Refining a nanobody against an HTH cro/C1-type domain-containing protein

The starting design is a 123-residue nanobody whose three binding loops, CDR1, CDR2 and CDR3, rest mainly on helices of the target, an HTH cro/C1-type domain-containing protein. All structures and all changes in binding described here are computed, and none has been checked by experiment.

Target sequence: MDGQELRRIRKKLDYNLRDFAEKVGISRAQLSKYEREVTGLSEERVNQIKQKIGLALVSECELHVHFDYL

Starting nanobody: QVQLVETGGGLVQAGGSLRLSCAASGSTSNILIMGWFRQAPGKEREFVATIFLLIDLIYYADSVKGRFTISRDNGKNMVYLQMHSLKPEDTAIYYCAALSLDKGGGRRYTDYWGQGTQVTVSS

In silico complex, binder last:
């Protein structure tokens, strides 16, 4: 996952920079740098962001049948 | 609206393999999660596997780990369940499911279900 893909994911999830940065636990400035490819994304950072996205989607979906036991 | 159609079910001997396919059609650009559930006669529907399409995050039920693999096409319109080392207890109707995000007027999530495909594993 590179910065362009990260921006695409954010827009697909209908988040602005501020809200997405909060959901994935980084500053808005750092998120902007990643998305513009000013700074690279390490594998560790990518995995952390993916986990946060997964948690955010589960929490926003509230009581969908297919997630009764996460 | 999203429609899901499962294919690939059938009769197989224990130890055999099957590959299920799920084709999504309609307003598919907002599908975030696709997955497989199953229901055996007299039992409640149970989770099998899911894939979070935007990040390729995959979860399996413990009962199928190491035997089943979920995957998808690049276009995210097709999701597959490759099943190996099938057991009689895997006999069930297998359902494809999808979670969609509606962007209009706020963030709204909708789930969709297929009609199901029968998998029968003979002893």
């Amino acid at each position: 996952m590179d910065g362009q893909e990260l921006r695409r994911i954010r827009k697909k999830l209908d988040y602005n920079l501020r809200d997405f940065a909060e959901k994935v636990g980084i500053s808005r400035a750092q998120l902007s740098k990643y998305e513009r490819e000013v700074t690279g994304l390490s594998e560790e950072r990518v995995n952390q962001i993916k986990q946060k996205i997964g948690l955010a989607l589960v929490s926003e979906c509230e009581l969908h049948v297919h997630f009764d036991y996460l | 609206q999203v429609q899901l159609v499962e294919t690939g079910g059938g009769l197989v001997q224990a130890g055999g393999s099957l590959r299920l396919s799920c084709a999504a059609s309609g307003s598919t650009s907002n599908i975030l999660i696709m997955g497989w559930f199953r229901q055996a006669p007299g039992k409640e529907r149970e989770f099998v596997a899911t894939i979070f399409l935007l990040i390729d995050l995959i979860y399996y039920a413990d009962s199928v780990k190491g035997r089943f693999t979920i995957s998808r096409d690049n276009g995210k319109n097709m999701v597959y369940l490759q099943m190996h080392s099938l057991k009689p207890e895997d006999t069930a109707i297998y359902y494809c499911a999808a979670l969609s995000l509606d962007k209009g007027g706020g963030r709204r999530y909708t789930d969709y279900w297929g009609q199901g495909t029968q998998v029968t594993v003979s002893s």

Numbering runs sequentially along each chain, without an antibody numbering scheme, and every replacement is in the binder. The binder's Leu32, Leu54 and Leu101 gather around target Leu13, while its Phe52, Leu99 and Tyr109 line the helix running from target Gly54 to Cys61. Binder Arg107 reaches the target loop at Asp14 and Tyr15, and binder Ile33 and Phe37 meet another loop at Phe67 and His66.

Round 1. Binder Phe52 in CDR2 touches target Gly54, Leu57, Val58 and Phe67, and binder Tyr109 in CDR3 touches target Leu57 and Glu60. What does p.Phe52Leu/p.Tyr109Glu do?

Result: The pair ranks worse and is dropped. No reliable pose emerges. A new negative charge near target Glu60 may be unwelcome, but the two effects cannot be separated.

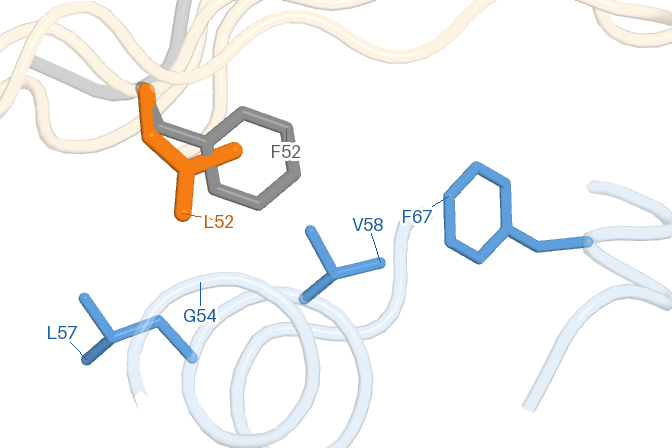
Close-up of p.Phe52Leu, with the old side chain in gray, the new one in orange and target Gly54, Leu57, Val58 and Phe67 in blue. Throughout, dashed lines are the polar contacts of just the one model drawn; the text goes by what most predictions agree on, which may be fewer bonds.

Round 2. Binder Tyr59 in CDR2 has no lasting contact, while binder Leu99 in CDR3 rests on target Cys61. How does p.Tyr59Gly/p.Leu99Phe fare?

Result: It is predicted to bind better, and both replacements are carried forward. Gly59 makes no steady contact either, but Phe99 reaches target Leu63 as well as Cys61. The pose shifts, and binder Phe37 leaves target His66. The ring may cover this nonpolar surface more fully, though this round alone cannot assign credit.

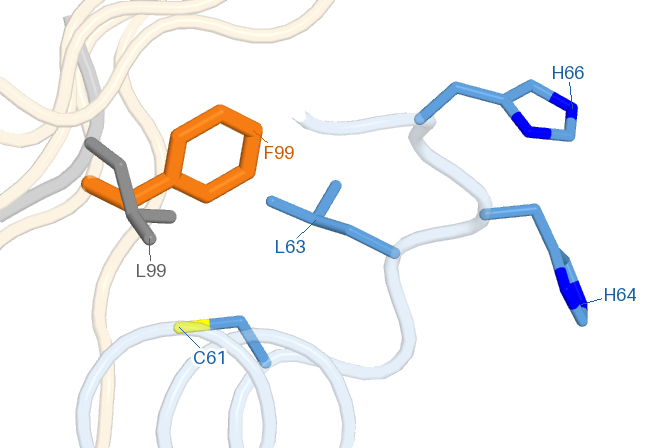
Close-up of p.Leu99Phe with target Cys61, Leu63, His64 and His66.

Round 3. Binder Leu32 in CDR1 now leans on target Leu13. What follows from p.Leu32Met?

Result: The calculation favors it, and Met32 joins the best design so far. It keeps target Leu13 and adds Lys12, probably because a longer, flexible side chain can also lie along the lysine's hydrocarbon stem.

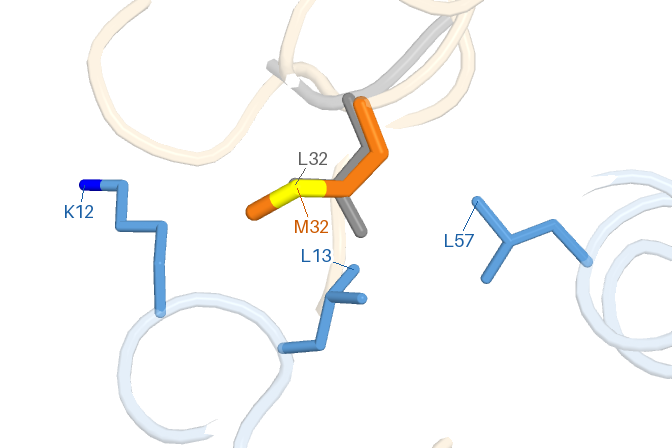
Close-up of p.Leu32Met with target Lys12, Leu13 and Leu57.

Round 4. Binder Gly59 only grazes target Tyr69. What happens when p.Gly59Tyr restores the original residue?

Result: The rank is about the same, so Gly59 stays. Tyr59 hydrogen-bonds to target Gln51 with no evident benefit, which suggests that Phe99 supplied the gain in round 2.

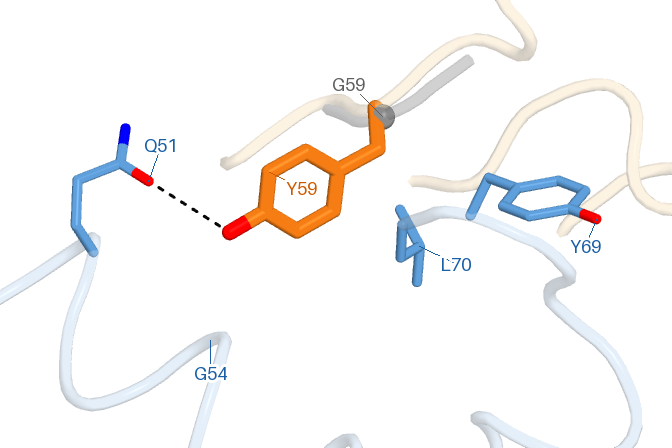
Close-up of p.Gly59Tyr with target Gln51, Gly54, Tyr69 and Leu70.

Round 5. Binder Met32 touches target Lys12 and Leu13, and binder Phe52 lies against target Gly54, Leu57 and Val58. How does p.Met32Trp/p.Phe52Met compare?

Result: It ranks far worse and is discarded. Trp32 finds no stable contact, while Met52 keeps target Gly54 and Leu57 and trades Val58 for Phe67. Tryptophan may be too bulky at position 32, but either replacement could be responsible.

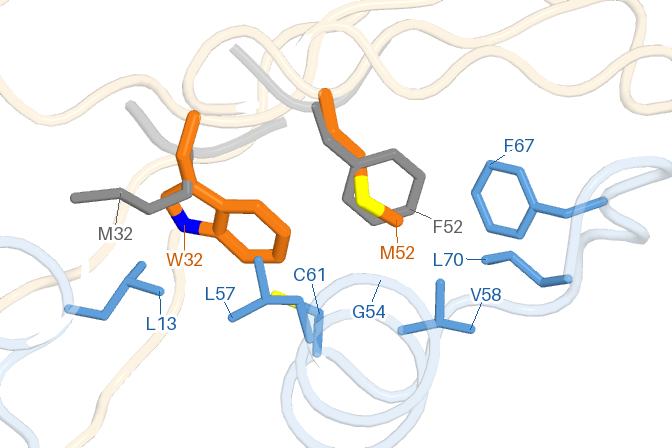
Close-up of p.Met32Trp/p.Phe52Met with target residues including Leu13, Gly54, Leu57, Val58 and Phe67.

Round 6. Binder Leu54 in CDR2 sits against target Ile9, Lys12 and Leu13. What is the effect of p.Leu54Lys?

Result: Predicted binding is essentially unchanged, and Leu54 remains. Lys54 still touches target Lys12 and Leu13, its stem perhaps standing in for leucine. Target Ile9 slips away from binder positions 54 and 55, and target Lys12 from binder Ser29 and Met32, while binder Arg107 gains packing against target Glu60.

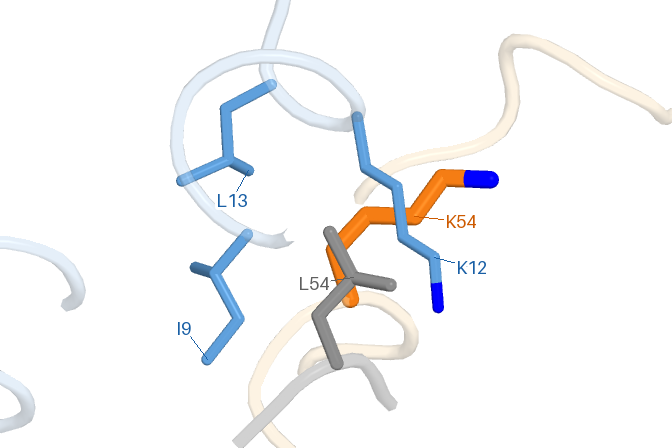
Close-up of p.Leu54Lys with target Ile9, Lys12 and Leu13.

Round 7. Binder Leu101 in CDR3 also contacts target Leu13. What does its isomer do in p.Leu101Ile?

Result: It is predicted to weaken binding greatly, so Leu101 is kept. Ile101 has no steady contact, and binder Arg107 loses its hydrogen bond to target Tyr15. Branching closer to the backbone probably spoils the fit and unsettles the loop.

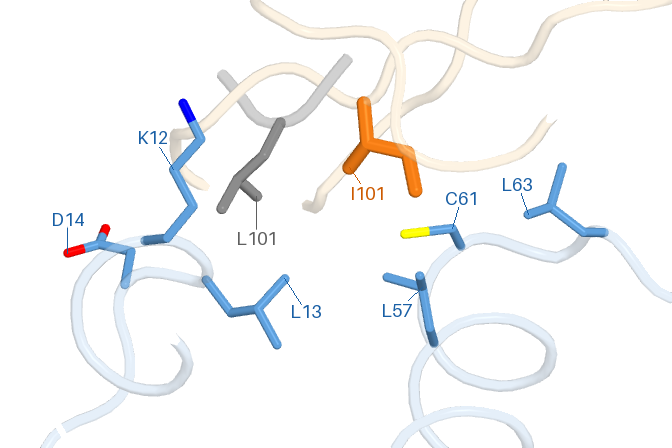
Close-up of p.Leu101Ile with target residues including Lys12, Leu13, Asp14 and Leu57.

Round 8. Binder Ser29 in CDR1 makes a backbone hydrogen bond to target Lys12. Where does p.Ser29Gln rank?

Result: It ranks about level, and Ser29 stays. Gln29 makes the same bond, as expected of an interaction that needs no particular side chain.

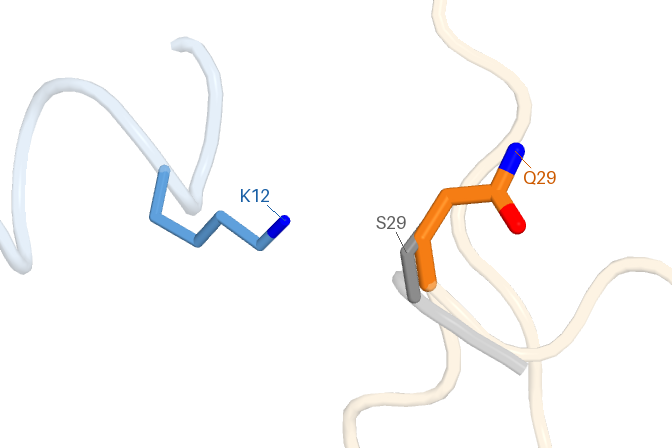
Close-up of p.Ser29Gln with target Lys12.

Round 9. With binder Ser29 bonded to target Lys12, and binder Phe52 on target Gly54, Leu57 and Val58, what does p.Ser29Trp/p.Phe52Tyr bring?

Result: The calculation strongly disfavors the pair, and neither is kept. Trp29 preserves the backbone bond, Tyr52 adds target Phe67 to the old contacts, and binder Arg107 gains packing on target Glu60. These contacts do not explain the decline. A hydroxyl among nonpolar residues could be costly, but Trp29 may also contribute.

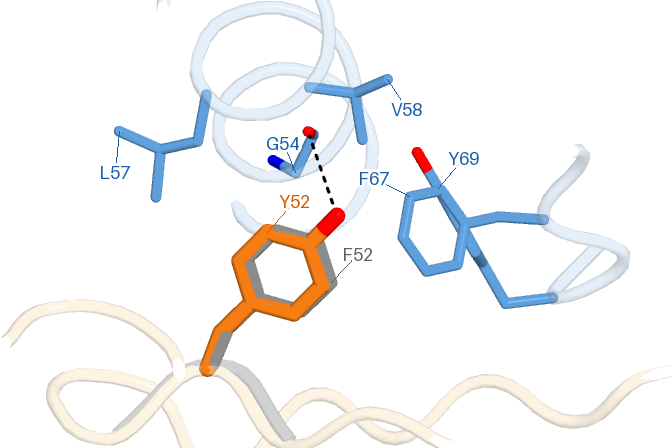
Close-up of p.Phe52Tyr with target Gly54, Leu57, Val58, Phe67 and Tyr69.

Round 10. The binder's own Leu57, in CDR2, touches target Leu70. How does p.Leu57Ser fare?

Result: The calculation sees little difference, and the leucine is retained. Ser57 merely brushes target Lys50, Phe67 and Tyr69. Binder Ile33 gains target Cys61 as binder Ile55 loses target Ile9. The contact with target Leu70 appears dispensable.

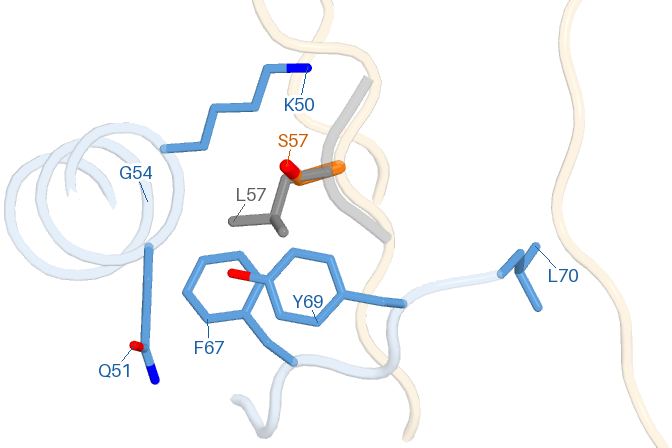
Close-up of p.Leu57Ser with target residues including Lys50, Phe67, Tyr69 and Leu70.

Round 11. Binder Phe52 faces target Gly54, Leu57 and Val58. What comes of p.Phe52Trp?

Result: This design is predicted to bind far worse and is set aside. Trp52 keeps target Leu57 and Val58 but loses Gly54, suggesting that the larger ring cannot settle against the helix.

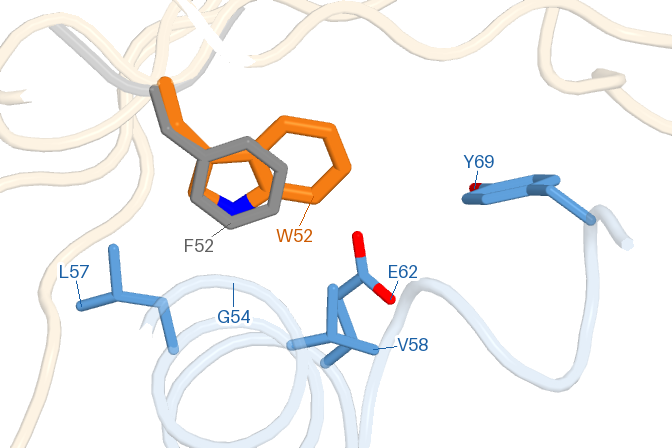
Close-up of p.Phe52Trp with target Gly54, Leu57, Val58, Glu62 and Tyr69.

Round 12. Binder Tyr109 now lies against target Glu60 and Cys61. What does removing its hydroxyl with p.Tyr109Phe do?

Result: The rank hardly moves, and Tyr109 stays. Phe109 holds those contacts and adds target Leu57, while binder Arg107 picks up target Asp14. The ring seems to matter more than the hydroxyl.

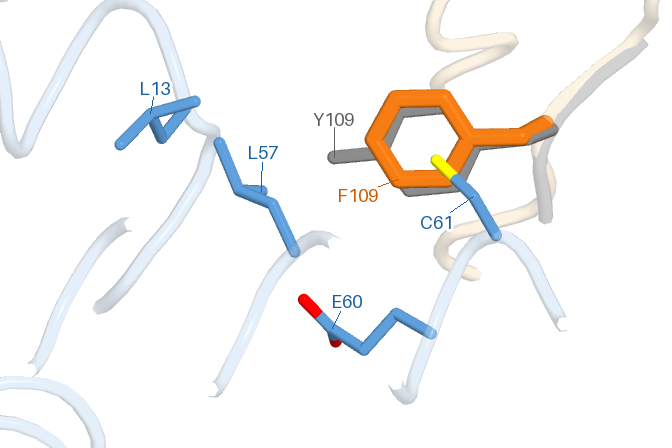
Close-up of p.Tyr109Phe with target Leu13, Leu57, Glu60 and Cys61.

Round 13. Binder Arg107 in CDR3 hydrogen-bonds to the target's Leu13 backbone and to Tyr15, rests against that tyrosine, and forms a salt bridge with target Glu60. How does p.Arg107Leu compare?

Result: It ranks far worse, so Arg107 remains. The complex has no dependable pose. Leucine offers neither charge nor side-chain hydrogen bonds, which probably removes an anchor.

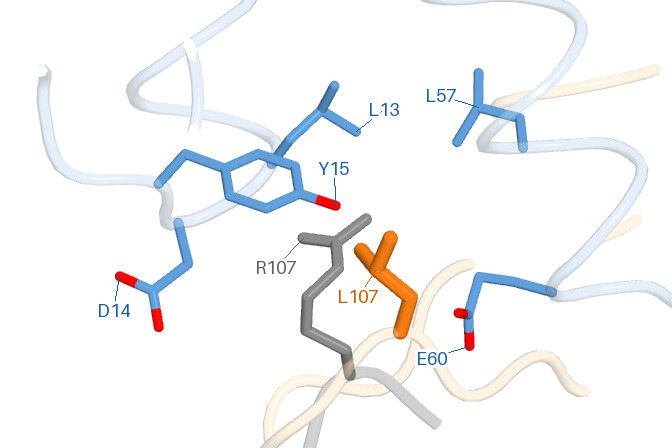
Close-up of p.Arg107Leu with target Leu13, Asp14, Tyr15, Leu57 and Glu60.

Round 14. Binder Tyr109 covers target Glu60 and Cys61. What is the outcome of p.Tyr109Asp?

Result: Predicted binding is much weaker, and the replacement is dropped. Asp109 makes no lasting contact, binder Arg107 loses its hydrogen bonds to target Leu13 and Tyr15, and binder Ile55 leaves target Ile9. New contacts from binder Met32 to target Leu57 and binder Leu101 to target Glu60 do not compensate. Losing the ring and placing an acid near target Glu60 probably both hurt, consistent with round 1.

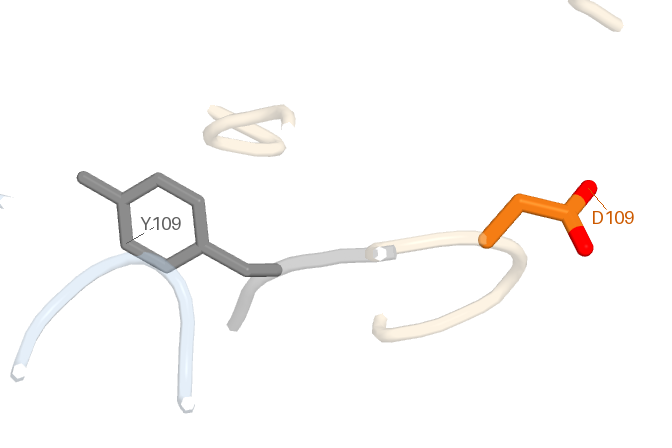
Close-up of p.Tyr109Asp with the old binder laid onto the new pose and no target residue close enough to draw.

Round 15. Binder Gly104 in CDR3 has no steady contact with the target. What does p.Gly104Ala do?

Result: It ranks much the same, and Gly104 is kept. Ala104 also stays clear of the target, so its methyl group presumably has nothing to engage.

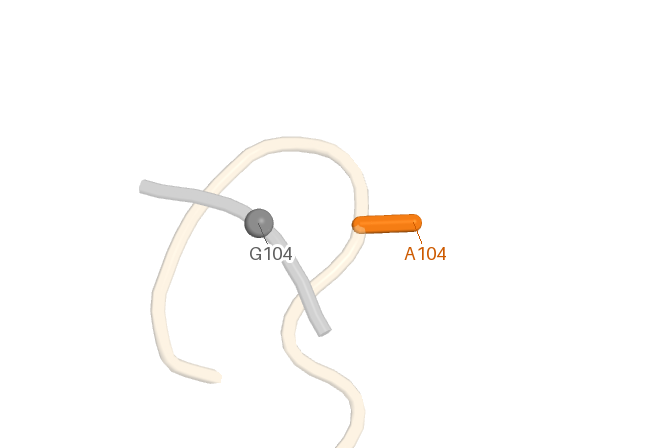
Close-up of p.Gly104Ala, with no target residue close enough to draw.

Round 16. Binder Ile55 in CDR2 nestles among target Ile9, Lys50 and Ile53, with a backbone hydrogen bond to that lysine. How does p.Ile55Trp fare?

Result: The calculation disfavors it, so Ile55 stays. Trp55 touches the same residues but loses the hydrogen bond, and binder Leu54 leaves target Lys12. The bulky ring may displace the loop, outweighing a new backbone bond from binder Gly104 to target Asp14 and the separation of binder Asp62 from like-charged target Asp68.

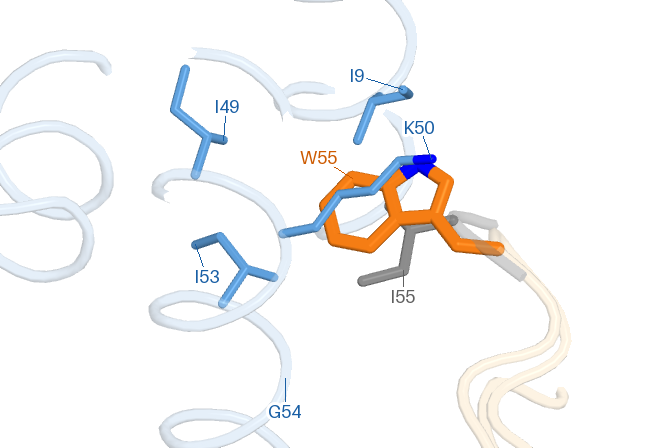
Close-up of p.Ile55Trp with target Ile9, Ile49, Lys50, Ile53 and Gly54.

Round 17. Binder Arg107 ties together target Leu13, Tyr15 and Glu60 through polar bonds. What follows from p.Arg107Trp?

Result: It is predicted to bind worse and is not adopted. Trp107 spreads over target Leu13, Tyr15, Leu57 and Glu60 without hydrogen bonds or a salt bridge. That packing may explain why the penalty is smaller than with leucine.

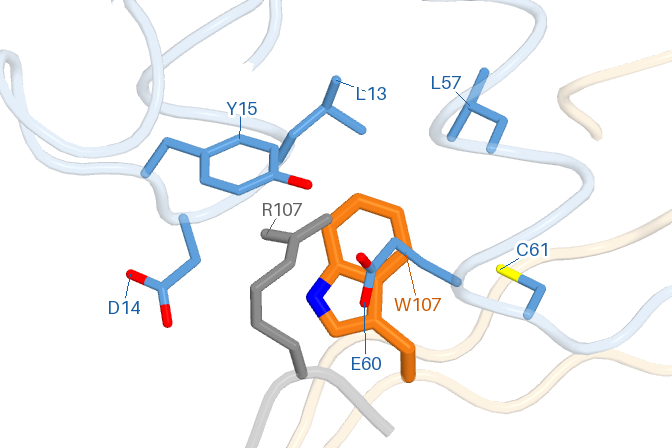
Close-up of p.Arg107Trp with target residues including Leu13, Tyr15, Leu57 and Glu60.

Round 18. Binder Ser29 holds target Lys12 through a backbone hydrogen bond. What does p.Ser29Ala do?

Result: The calculation is indifferent, and Ser29 remains. The bond survives, again suggesting that the serine hydroxyl is unnecessary. Binder Asp62 moves away from target Asp68 with no clear benefit.

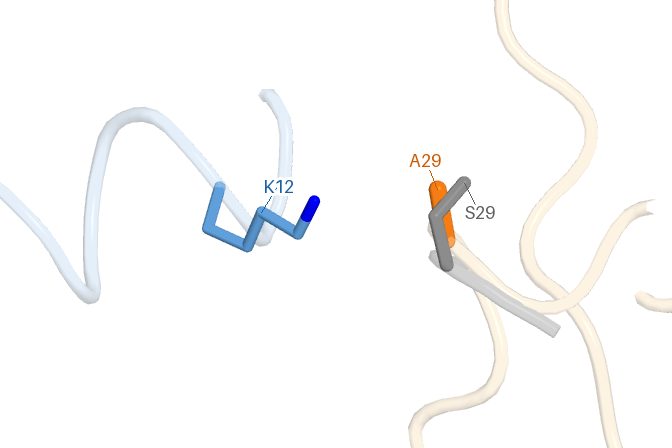
Close-up of p.Ser29Ala with target Lys12.

Round 19. Binder Phe52 contacts target Gly54, Leu57 and Val58. How does p.Phe52Ile compare with the best design so far?

Result: It is predicted to strengthen binding and is adopted. Ile52 gives up those contacts for target Phe67, binder Ile33 gains target Cys61, and binder Asp62 no longer sits near target Asp68. A compact, branched side chain may let its neighbors settle closer. Touching Phe67 is unlikely to be the whole reason, since Met52 and Tyr52 also do so in pairs that rank far worse.

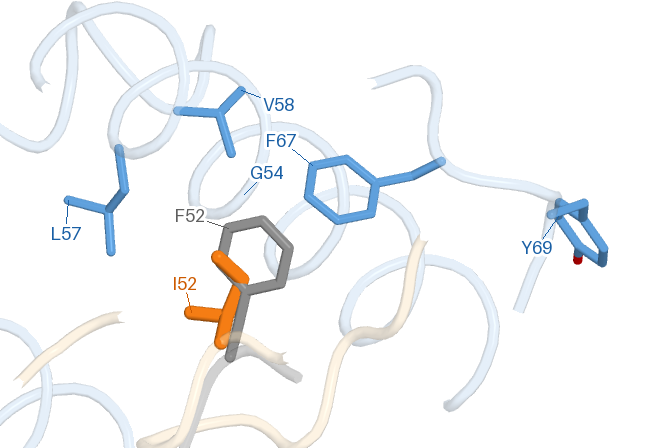
Close-up of p.Phe52Ile with target Gly54, Leu57, Val58, Phe67 and Tyr69.

The best design overall carries p.Leu32Met/p.Phe52Ile/p.Tyr59Gly/p.Leu99Phe. It ranks far better than the start, and its interface is predicted with confidence.

Final nanobody: QVQLVETGGGLVQAGGSLRLSCAASGSTSNIMIMGWFRQAPGKEREFVATIILLIDLIGYADSVKGRFTISRDNGKNMVYLQMHSLKPEDTAIYYCAAFSLDKGGGRRYTDYWGQGTQVTVSS

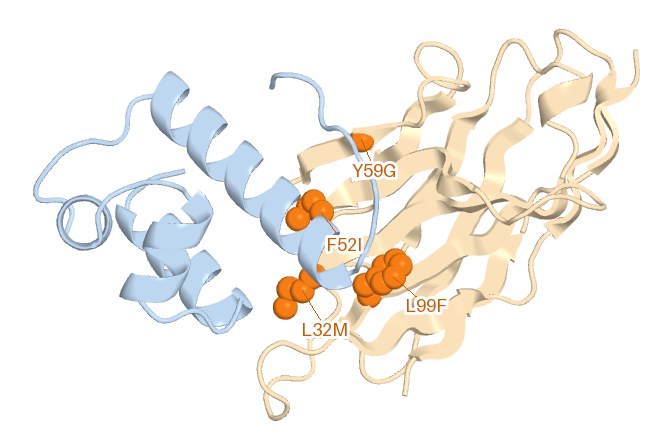
The whole final complex, with the target in pale blue, the binder in pale orange and side chains that differ from the start as orange spheres.

In this model, binder Ile33 covers target Leu57, Val58, Cys61 and Leu63. The binder's Phe37, Phe47, Thr50, Ile52 and Leu57 line the target loop from Leu63 to Phe67, and binder Lys65 forms a salt bridge with target Asp68.

The predictions favor a binder with closely fitted nonpolar side chains and a charged anchor. Around target Leu13, they favor flexible Met32 and leucine specifically at 101. They prefer compact isoleucine at binder positions 52 and 55, facing target Phe67 and the Ile9, Lys50 and Ile53 patch respectively. An aromatic ring suits binder position 109 over target Glu60 and Cys61, and apparently position 99 over target Cys61 and Leu63. The anchor is binder Arg107, linking target Leu13, Tyr15 and Glu60. Binder positions 29, 54, 57, 59 and 104 tolerate the single replacements tried. The predictions argue against tryptophan at 52 or 55, isoleucine at 101, an acid at 109, and trading Arg107 for a nonpolar residue.